Student: The target is a DinB-like domain-containing protein from Spirochaetota, possibly just one domain of it, and the binder is an 88-residue miniprotein.

Target: MSFYTIKNELELFYDTLYEYEDLILQIPKKIIDYRPDTDSWTIREHIAHTADKELSEYITFISSITIQSTVDNDNFLACRKYDLNNIYNILDQIRKTRSLLYKQIKWINQNEWDSIFIGKTTGLRKPLTVWLDNFSNHGHEHLDYIKRNIKIWYEKNFSA

Starting binder: NEELFELFLLVQIGKAKVEEIYQKFKRKYENDDDDDDDNDRQQLRLFRKLWRLDKLEHEVLDEIQEYYNKNRGDDDDDDDDERRRRRQ

Structure prediction before any mutation:
Amino acid sequence: MSFYTIKNELELFYDTLYEYEDLILQIPKKIIDYRPDTDSWTIREHIAHTADKELSEYITFISSITIQSTVDNDNFLACRKYDLNNIYNILDQIRKTRSLLYKQIKWINQNEWDSIFIGKTTGLRKPLTVWLDNFSNHGHEHLDYIKRNIKIWYEKNFSA
Amino acid sequence: NEELFELFLLVQIGKAKVEEIYQKFKRKYENDDDDDDDNDRQQLRLFRKLWRLDKLEHEVLDEIQEYYNKNRGDDDDDDDDERRRRRQ
Repeated sequence: MSFYTIKNELELFYDTLYEYEDLILQIPKKIIDYRPDTDSWTIREHIAHTADKELSEYITFISSITIQSTVDNDNFLACRKYDLNNIYNILDQIRKTRSLLYKQIKWINQNEWDSIFIGKTTGLRKPLTVWLDNFSNHGHEHLDYIKRNIKIWYEKNFSA
Repeated sequence: NEELFELFLLVQIGKAKVEEIYQKFKRKYENDDDDDDDNDRQQLRLFRKLWRLDKLEHEVLDEIQEYYNKNRGDDDDDDDDERRRRRQ
């Protein structure tokens, strides 16, 4: 996958933040905590998981590209930076993480991309390009789950 | 050069101001009625402003990066100056 294609994919991925806002504006707040069935997540849970996962992956990215991380992962993970009850705090965290990643990627020299590997365990690290694809696909997947939750709620409540 | 850095500083000032207003609304929302649609709409509008300012910051950083790339040692290449309008 070319460097130019990956940068375009990241810009498009960052632009999906508009979809979160647009979806939340259109729905009654009671849908945010609707659970379609016992094995499914609510919209709030999907958004919070997205924020948590993307922040964790960003921390892994930073640790992988620096000489040595002195940050204790356990201490950092214990310091959640947003209120789970306030959906807009969760969305703001997603925005901050994605903007930080975008800016870090922009400053990486293009001829260095092939030598960058990301992961917590050295023997299991992935090439930057694969890691970025996984990062964006995870975000898109949960956005799709959110859309599906909304559809299910309207199907069940409209036809009742 | 100096104009690009001035623009970058203005973007940072704008983001800081919008963030300050956004945090004030977030604090009110945290302890207020769950069904307050006016506060929700304001928070989403401020979130969108922050999103747009992030995009502007990205564009300015791209211009700064291009400036530095052109003015590194490679920018003294006479071929580049002579062939600006005659490039294949």

How does the binder sit?

Tutor: Its second helix lies along the target's helices, with an acidic residue at each end: D40 pairs with target K29, and D62 with target K106. Between them, binder F47, W51, D54 and H58 meet a surface that includes target Y14, L17, R95 and Y102. The first helix adds contacts from the side. Every structure and change in binding here is predicted, not measured.

Student: Round one tries H58I. Binder H58, on helix 2, rests against target Y14, S99 and Y102 and hydrogen bonds to S99. Characterise the outcome.

Tutor: Impaired binding is predicted, with no reliable pose. Isoleucine cannot make that hydrogen bond and probably fits less well between the tyrosines. The start remains the incumbent.

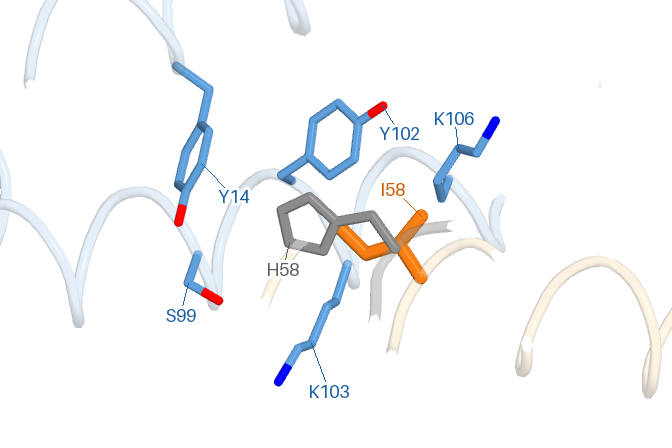
H58I beside target Y14, S99 and Y102, with the old side chain gray, the new one orange and target residues blue. Dashes in these pictures mark polar contacts in a single prediction; the description keeps to bonds found in a majority of the models.

Student: Next is K55R. This helix 2 lysine touches target Y14 and forms a salt bridge with D15. Briefly, what is the expected effect?

Tutor: It is expected to diminish binding, and the placement becomes uncertain. The charge is preserved, so arginine's broader tip may be responsible, but the contacts don't settle it.

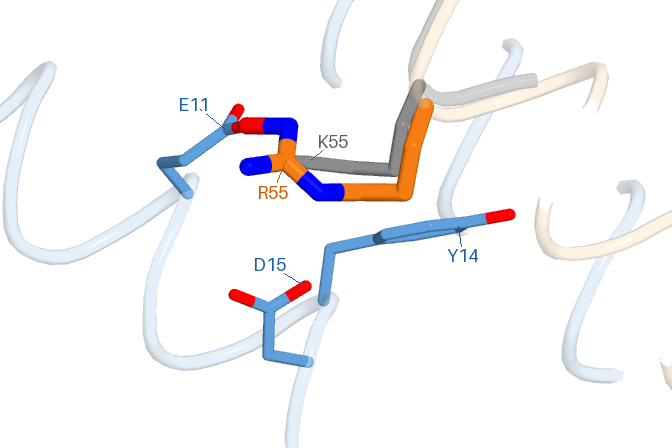
K55R with target E11, Y14 and D15.

Student: Round three combines F47L and Q65Y on helix 2. F47 lies against target E21, L91, D92 and R95; Q65 touches W107 and hydrogen bonds to the K106 backbone. Would dropping this variant mean missing a better binder?

Tutor: Yes, keep it; it is predicted to bind better and becomes the incumbent. L47 meets target Y88 and D92, while Y65 lies against K106 and W107, plausibly offering them a broader surface. Binder W51 trades target Y14 and D15 for E21, and binder Y29 gains a hydrogen bond to the target's N85 backbone. Neither change can take the credit alone.

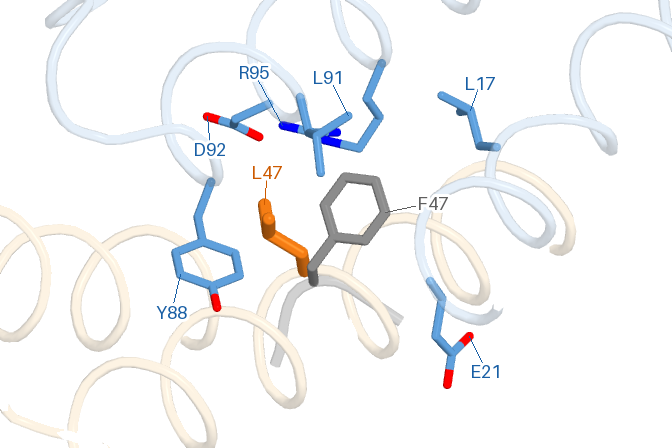
F47L with target E21, Y88, L91, D92 and R95.

Student: Now H58T. In the incumbent, H58 keeps its earlier partners and also hydrogen bonds to target E11. What is the outcome?

Tutor: Greatly impaired binding is predicted, without a dependable pose. Threonine is polar, but probably too short to replace the ring's packing and bonds.

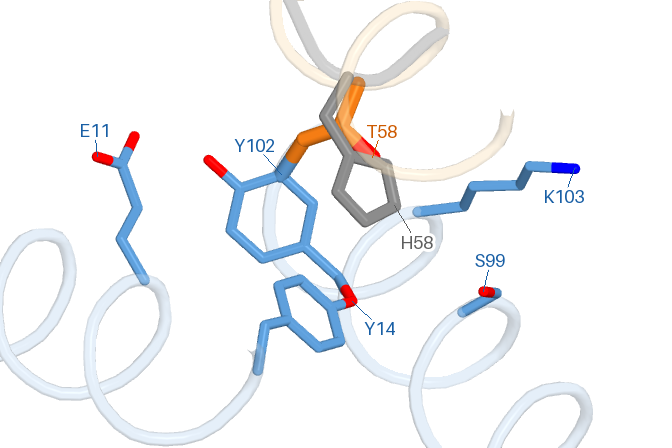
H58T with target E11, Y14, S99 and Y102.

Student: Round five pairs E19D with D62S. E19, on helix 1, forms salt bridges with target R95 and K96, close to the acidic D92. D62 pairs with target K7 and K106 and hydrogen bonds to Y102. The short answer?

Tutor: They are expected to diminish binding sharply, and no clear pose emerges. One change shortens an acid and the other removes a charge, so either could cost salt bridges.

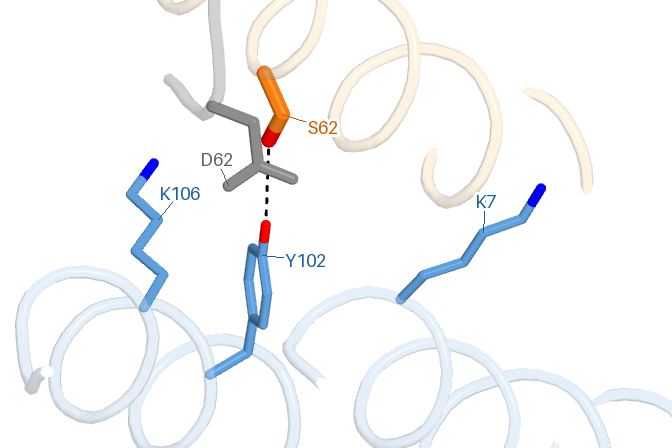
D62S with target K7, Y102 and K106.

Student: Then come W51F and D54S, midway along helix 2. W51 contacts target L17, Y18, E21 and R95. D54 hydrogen bonds to target Y14 and pairs with R95. Would I lose a better binder by skipping them?

Tutor: No, skip them; predicted binding falls steeply and the pose is unreliable. A smaller ring and a lost charge might both loosen the hold around R95, though this round cannot separate them.

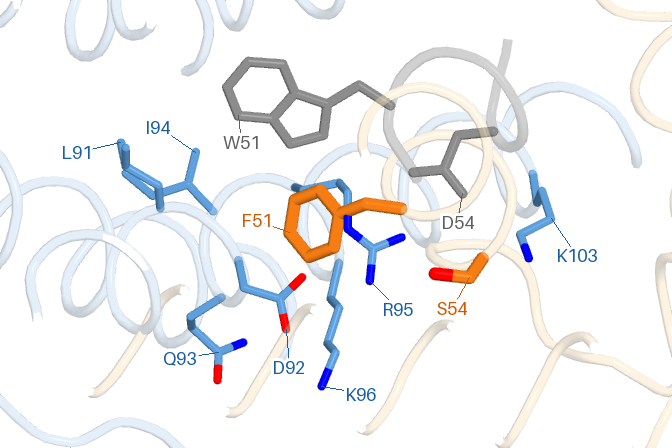
W51F and D54S laid onto the earlier design's pose, with target residues including L91, D92 and R95.

Student: Round seven is H58R, replacing the ring that sits among target E11, Y14, S99 and Y102. How would you characterise it?

Tutor: Impaired binding, by prediction, with no trustworthy placement. Arginine has reach and can donate hydrogen bonds, which suggests that histidine's compact shape matters too.

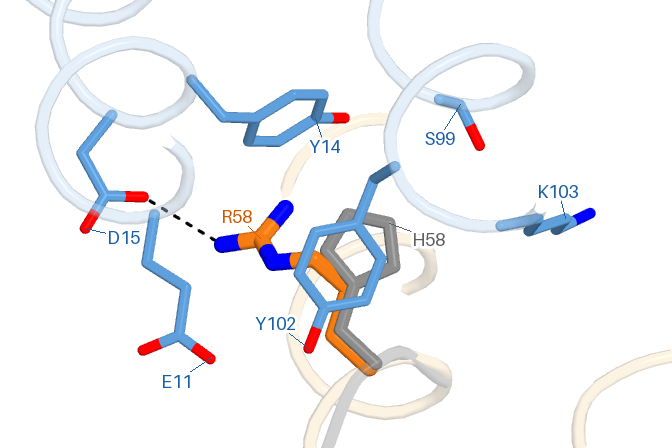
H58R with target E11, Y14, S99 and Y102.

Student: Next, K26L comes with W51F. K26, on helix 1, touches target N89, and W51 still covers L17, Y18, E21 and R95. What should my report say?

Tutor: Expected to diminish binding greatly, with the pose unresolved. W51F has now appeared in two losing pairs, which casts suspicion on it without clearing K26L.

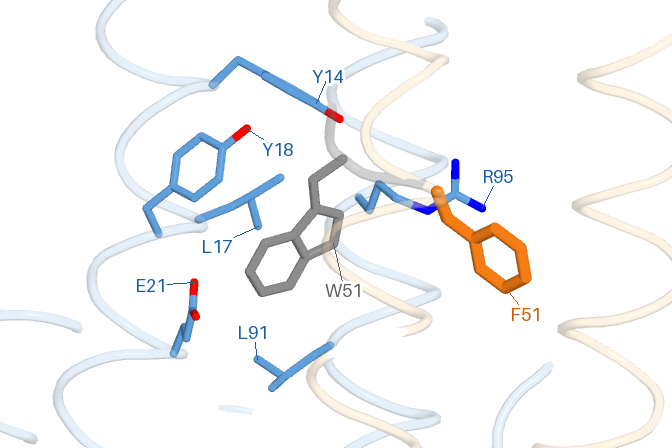
W51F laid onto the earlier design's pose, with target L17, Y18, E21 and R95.

Student: Round nine is D40E. D40, early in helix 2, touches target Y88 and forms a salt bridge with K29. If I drop it, do I miss a better binder?

Tutor: Yes, keep it; modelled binding improves, and it joins the incumbent. E40 retains both partners, although binder Y29 loses its bond to target N85. The extra methylene may let the acid reach the lysine more comfortably, but no new contact explains the gain.

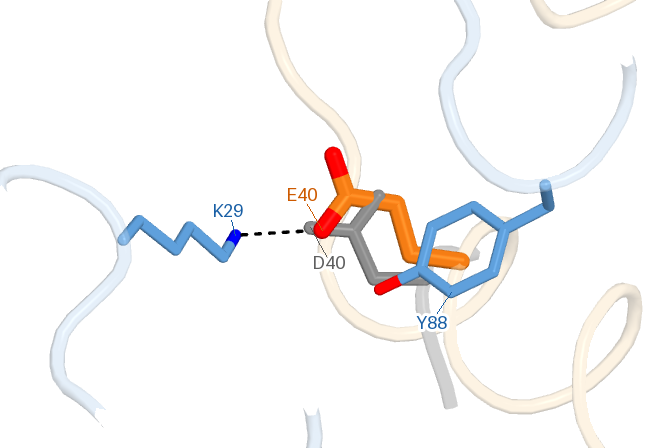
D40E with target K29 and Y88.

Student: Now D62K. In this incumbent, D62 hydrogen bonds to target Y102 and pairs with K106. Characterise the effect.

Tutor: Severely impaired binding is predicted, and no convincing pose remains. The change puts a positive charge near target K7 and K106, probably turning attraction into repulsion.

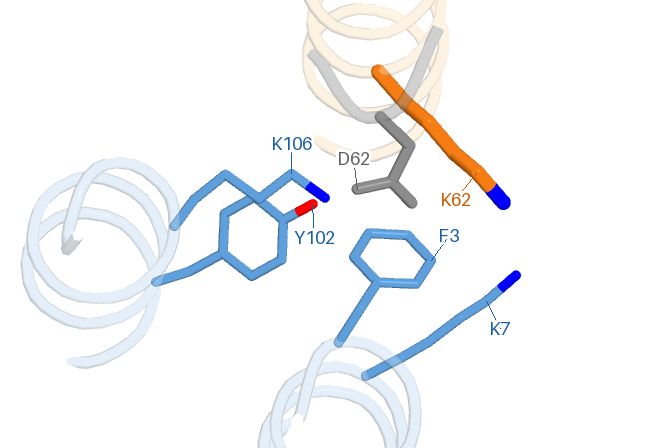
D62K laid onto the earlier design's pose, with target K7, Y102 and K106.

Student: Round eleven tries Q43R and L47F on helix 2. Q43 hydrogen bonds to target N86 and touches Y88, while L47 touches D92. In brief?

Tutor: Expected to diminish binding substantially. R43 stays against target Y88 but loses the N86 bond. The restored F47 meets target E21, L91 and R95, and binder W51 shifts from E21 to Y14. The lost bond or the bulkier ring could be responsible; extra contacts need not mean a better fit.

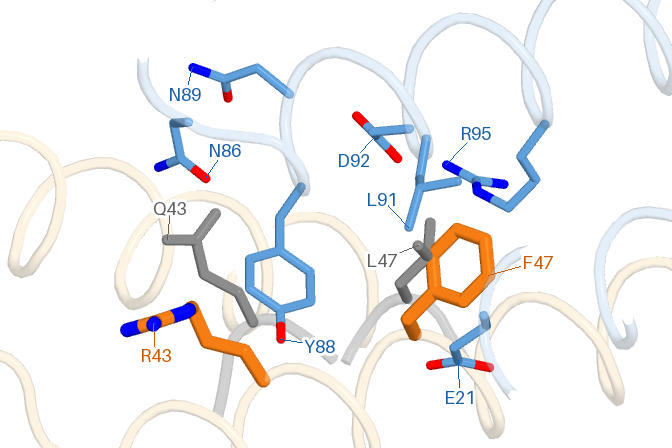
L47F and Q43R with target E21, N86, Y88, L91 and R95.

Student: Then L47N with H58W. L47 rests on target D92, and H58 on Y14, S99 and Y102. Would leaving this out cost me a better binder?

Tutor: No, leave it out; computed binding declines heavily, with no settled pose. Tryptophan may be too large for the histidine's site, and asparagine gives up leucine's nonpolar surface, but their effects are entangled.

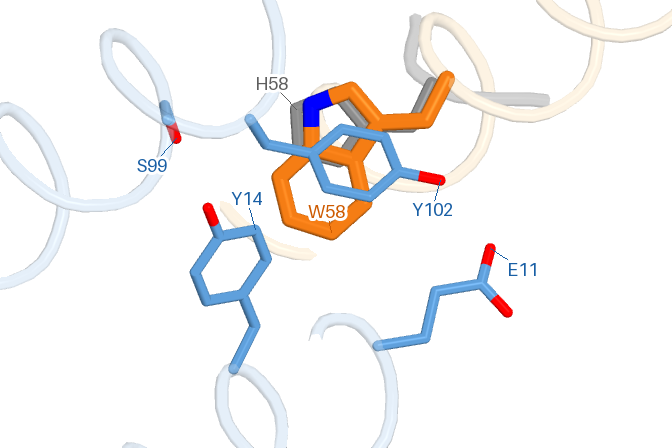
H58W with target E11, Y14, S99 and Y102.

Student: Round thirteen is D34Y. D34 sits in the loop between helices 1 and 2 and makes no lasting contact with the target. What is the outcome?

Tutor: Improved binding is predicted, so this becomes the incumbent. Y34 hydrogen bonds to target D83 and lies against N85, and binder E30 now touches target N86. Tyrosine probably helps by reaching this target loop with a hydrogen bond donor, while removing a negative charge from an acidic neighbourhood.

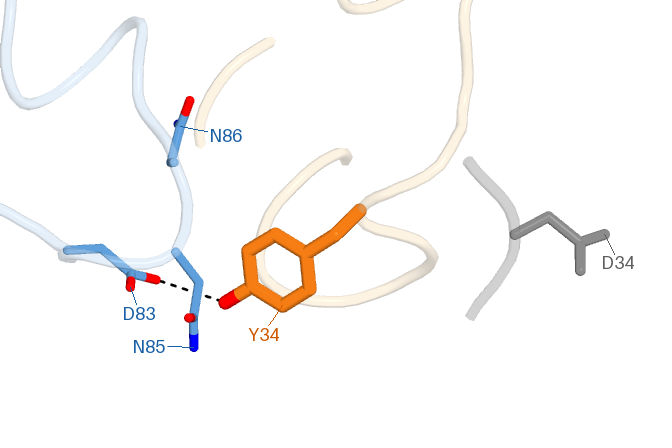
D34Y with target D83, N85 and N86, the old binder laid onto the new pose.

Student: Next are Y22N and W51L. Y22, on helix 1, only grazes target N86, Y88, N89 and D92. W51 lies against L17, Y18, E21 and R95. What is expected?

Tutor: They are expected to diminish binding. N22 touches target Y88, and L51 keeps L17, Y18 and R95 but exchanges E21 for Y14. Binder K26 and Y29 lose contact with target N89 and N86, respectively. Either the smaller side chain at 51 or a loosened first helix could account for it.

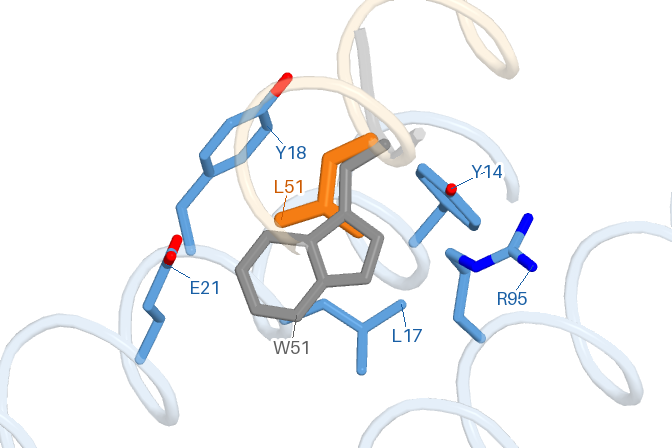
W51L with target Y14, L17, Y18, E21 and R95.

Student: Round fifteen takes D54S alone. D54 lies against target Y14 and R95, with a hydrogen bond to the first and a salt bridge to the second. Would discarding it mean missing a better binder?

Tutor: No, discard it; predicted binding drops markedly and the pose is doubtful. This change is damaging by itself, probably because short, neutral serine cannot link those two residues.

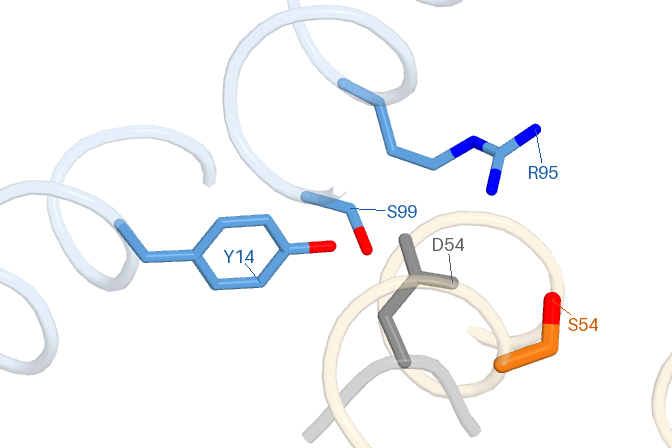
D54S laid onto the earlier design's pose, with target Y14, R95 and S99.

Student: And W51F alone, replacing the tryptophan against target L17, Y18, E21 and R95? Characterise that.

Tutor: Greatly impaired binding is predicted. F51 holds no stable contact, binder Y34 loses target D83 and N85, and binder R48 no longer packs against E21. Tryptophan seems to anchor the arrangement. Size alone doesn't explain it, since the variant with the still smaller leucine kept contact here.

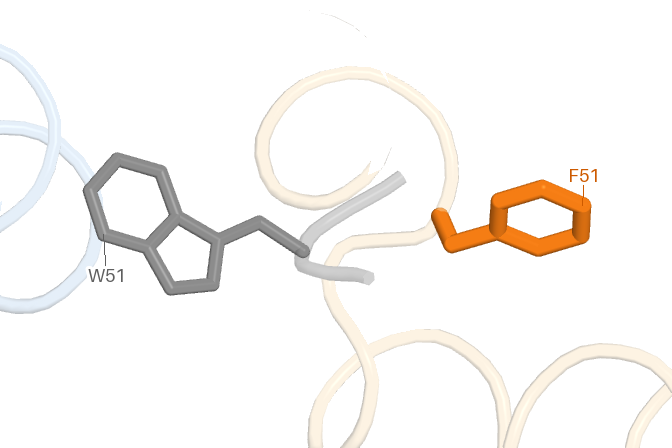
W51F, with the old binder laid onto the new pose and no target residue close enough to draw.

Student: Which design is best overall?

Tutor: The one from round thirteen, carrying D34Y, D40E, F47L and Q65Y. It is predicted to bind far better than the start, and its interface is modelled with confidence.

Final binder: NEELFELFLLVQIGKAKVEEIYQKFKRKYENDDYDDDDNERQQLRLLRKLWRLDKLEHEVLDEIYEYYNKNRGDDDDDDDDERRRRRQ

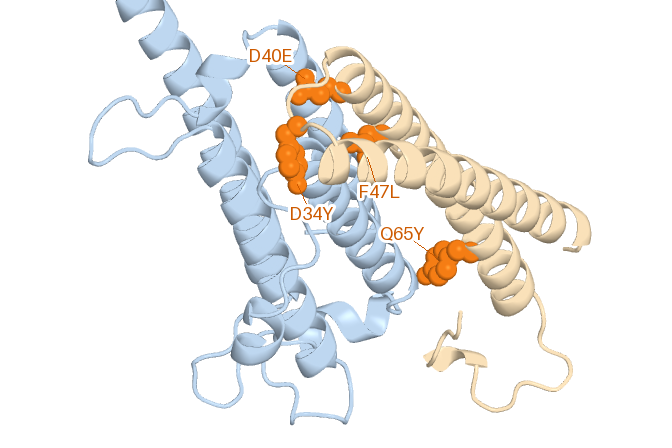
The whole final complex, with the target pale blue, the binder pale orange and side chains that differ from the start as orange spheres.

Student: So what does this target want from a binder?

Tutor: The predictions favor keeping the core of helix 2: tryptophan at 51 against target L17, Y18, E21 and R95, aspartate at 54 linking Y14 and R95, and histidine at 58 among Y14, S99 and Y102. Around it they favor complementary charges, with glutamate at 40 for target K29, lysine at 55 for D15 and aspartate at 62 for K106. A tyrosine at 34 extends the interface to target D83 and N85. Leucine at 47, tyrosine at 65 and glutamine at 43 also look suitable, though they were only examined in paired changes.

The predictions disfavor every replacement tried for H58, removing the charge at 54 and reversing it at 62. Even the conservative-looking W51F and K55R are best avoided.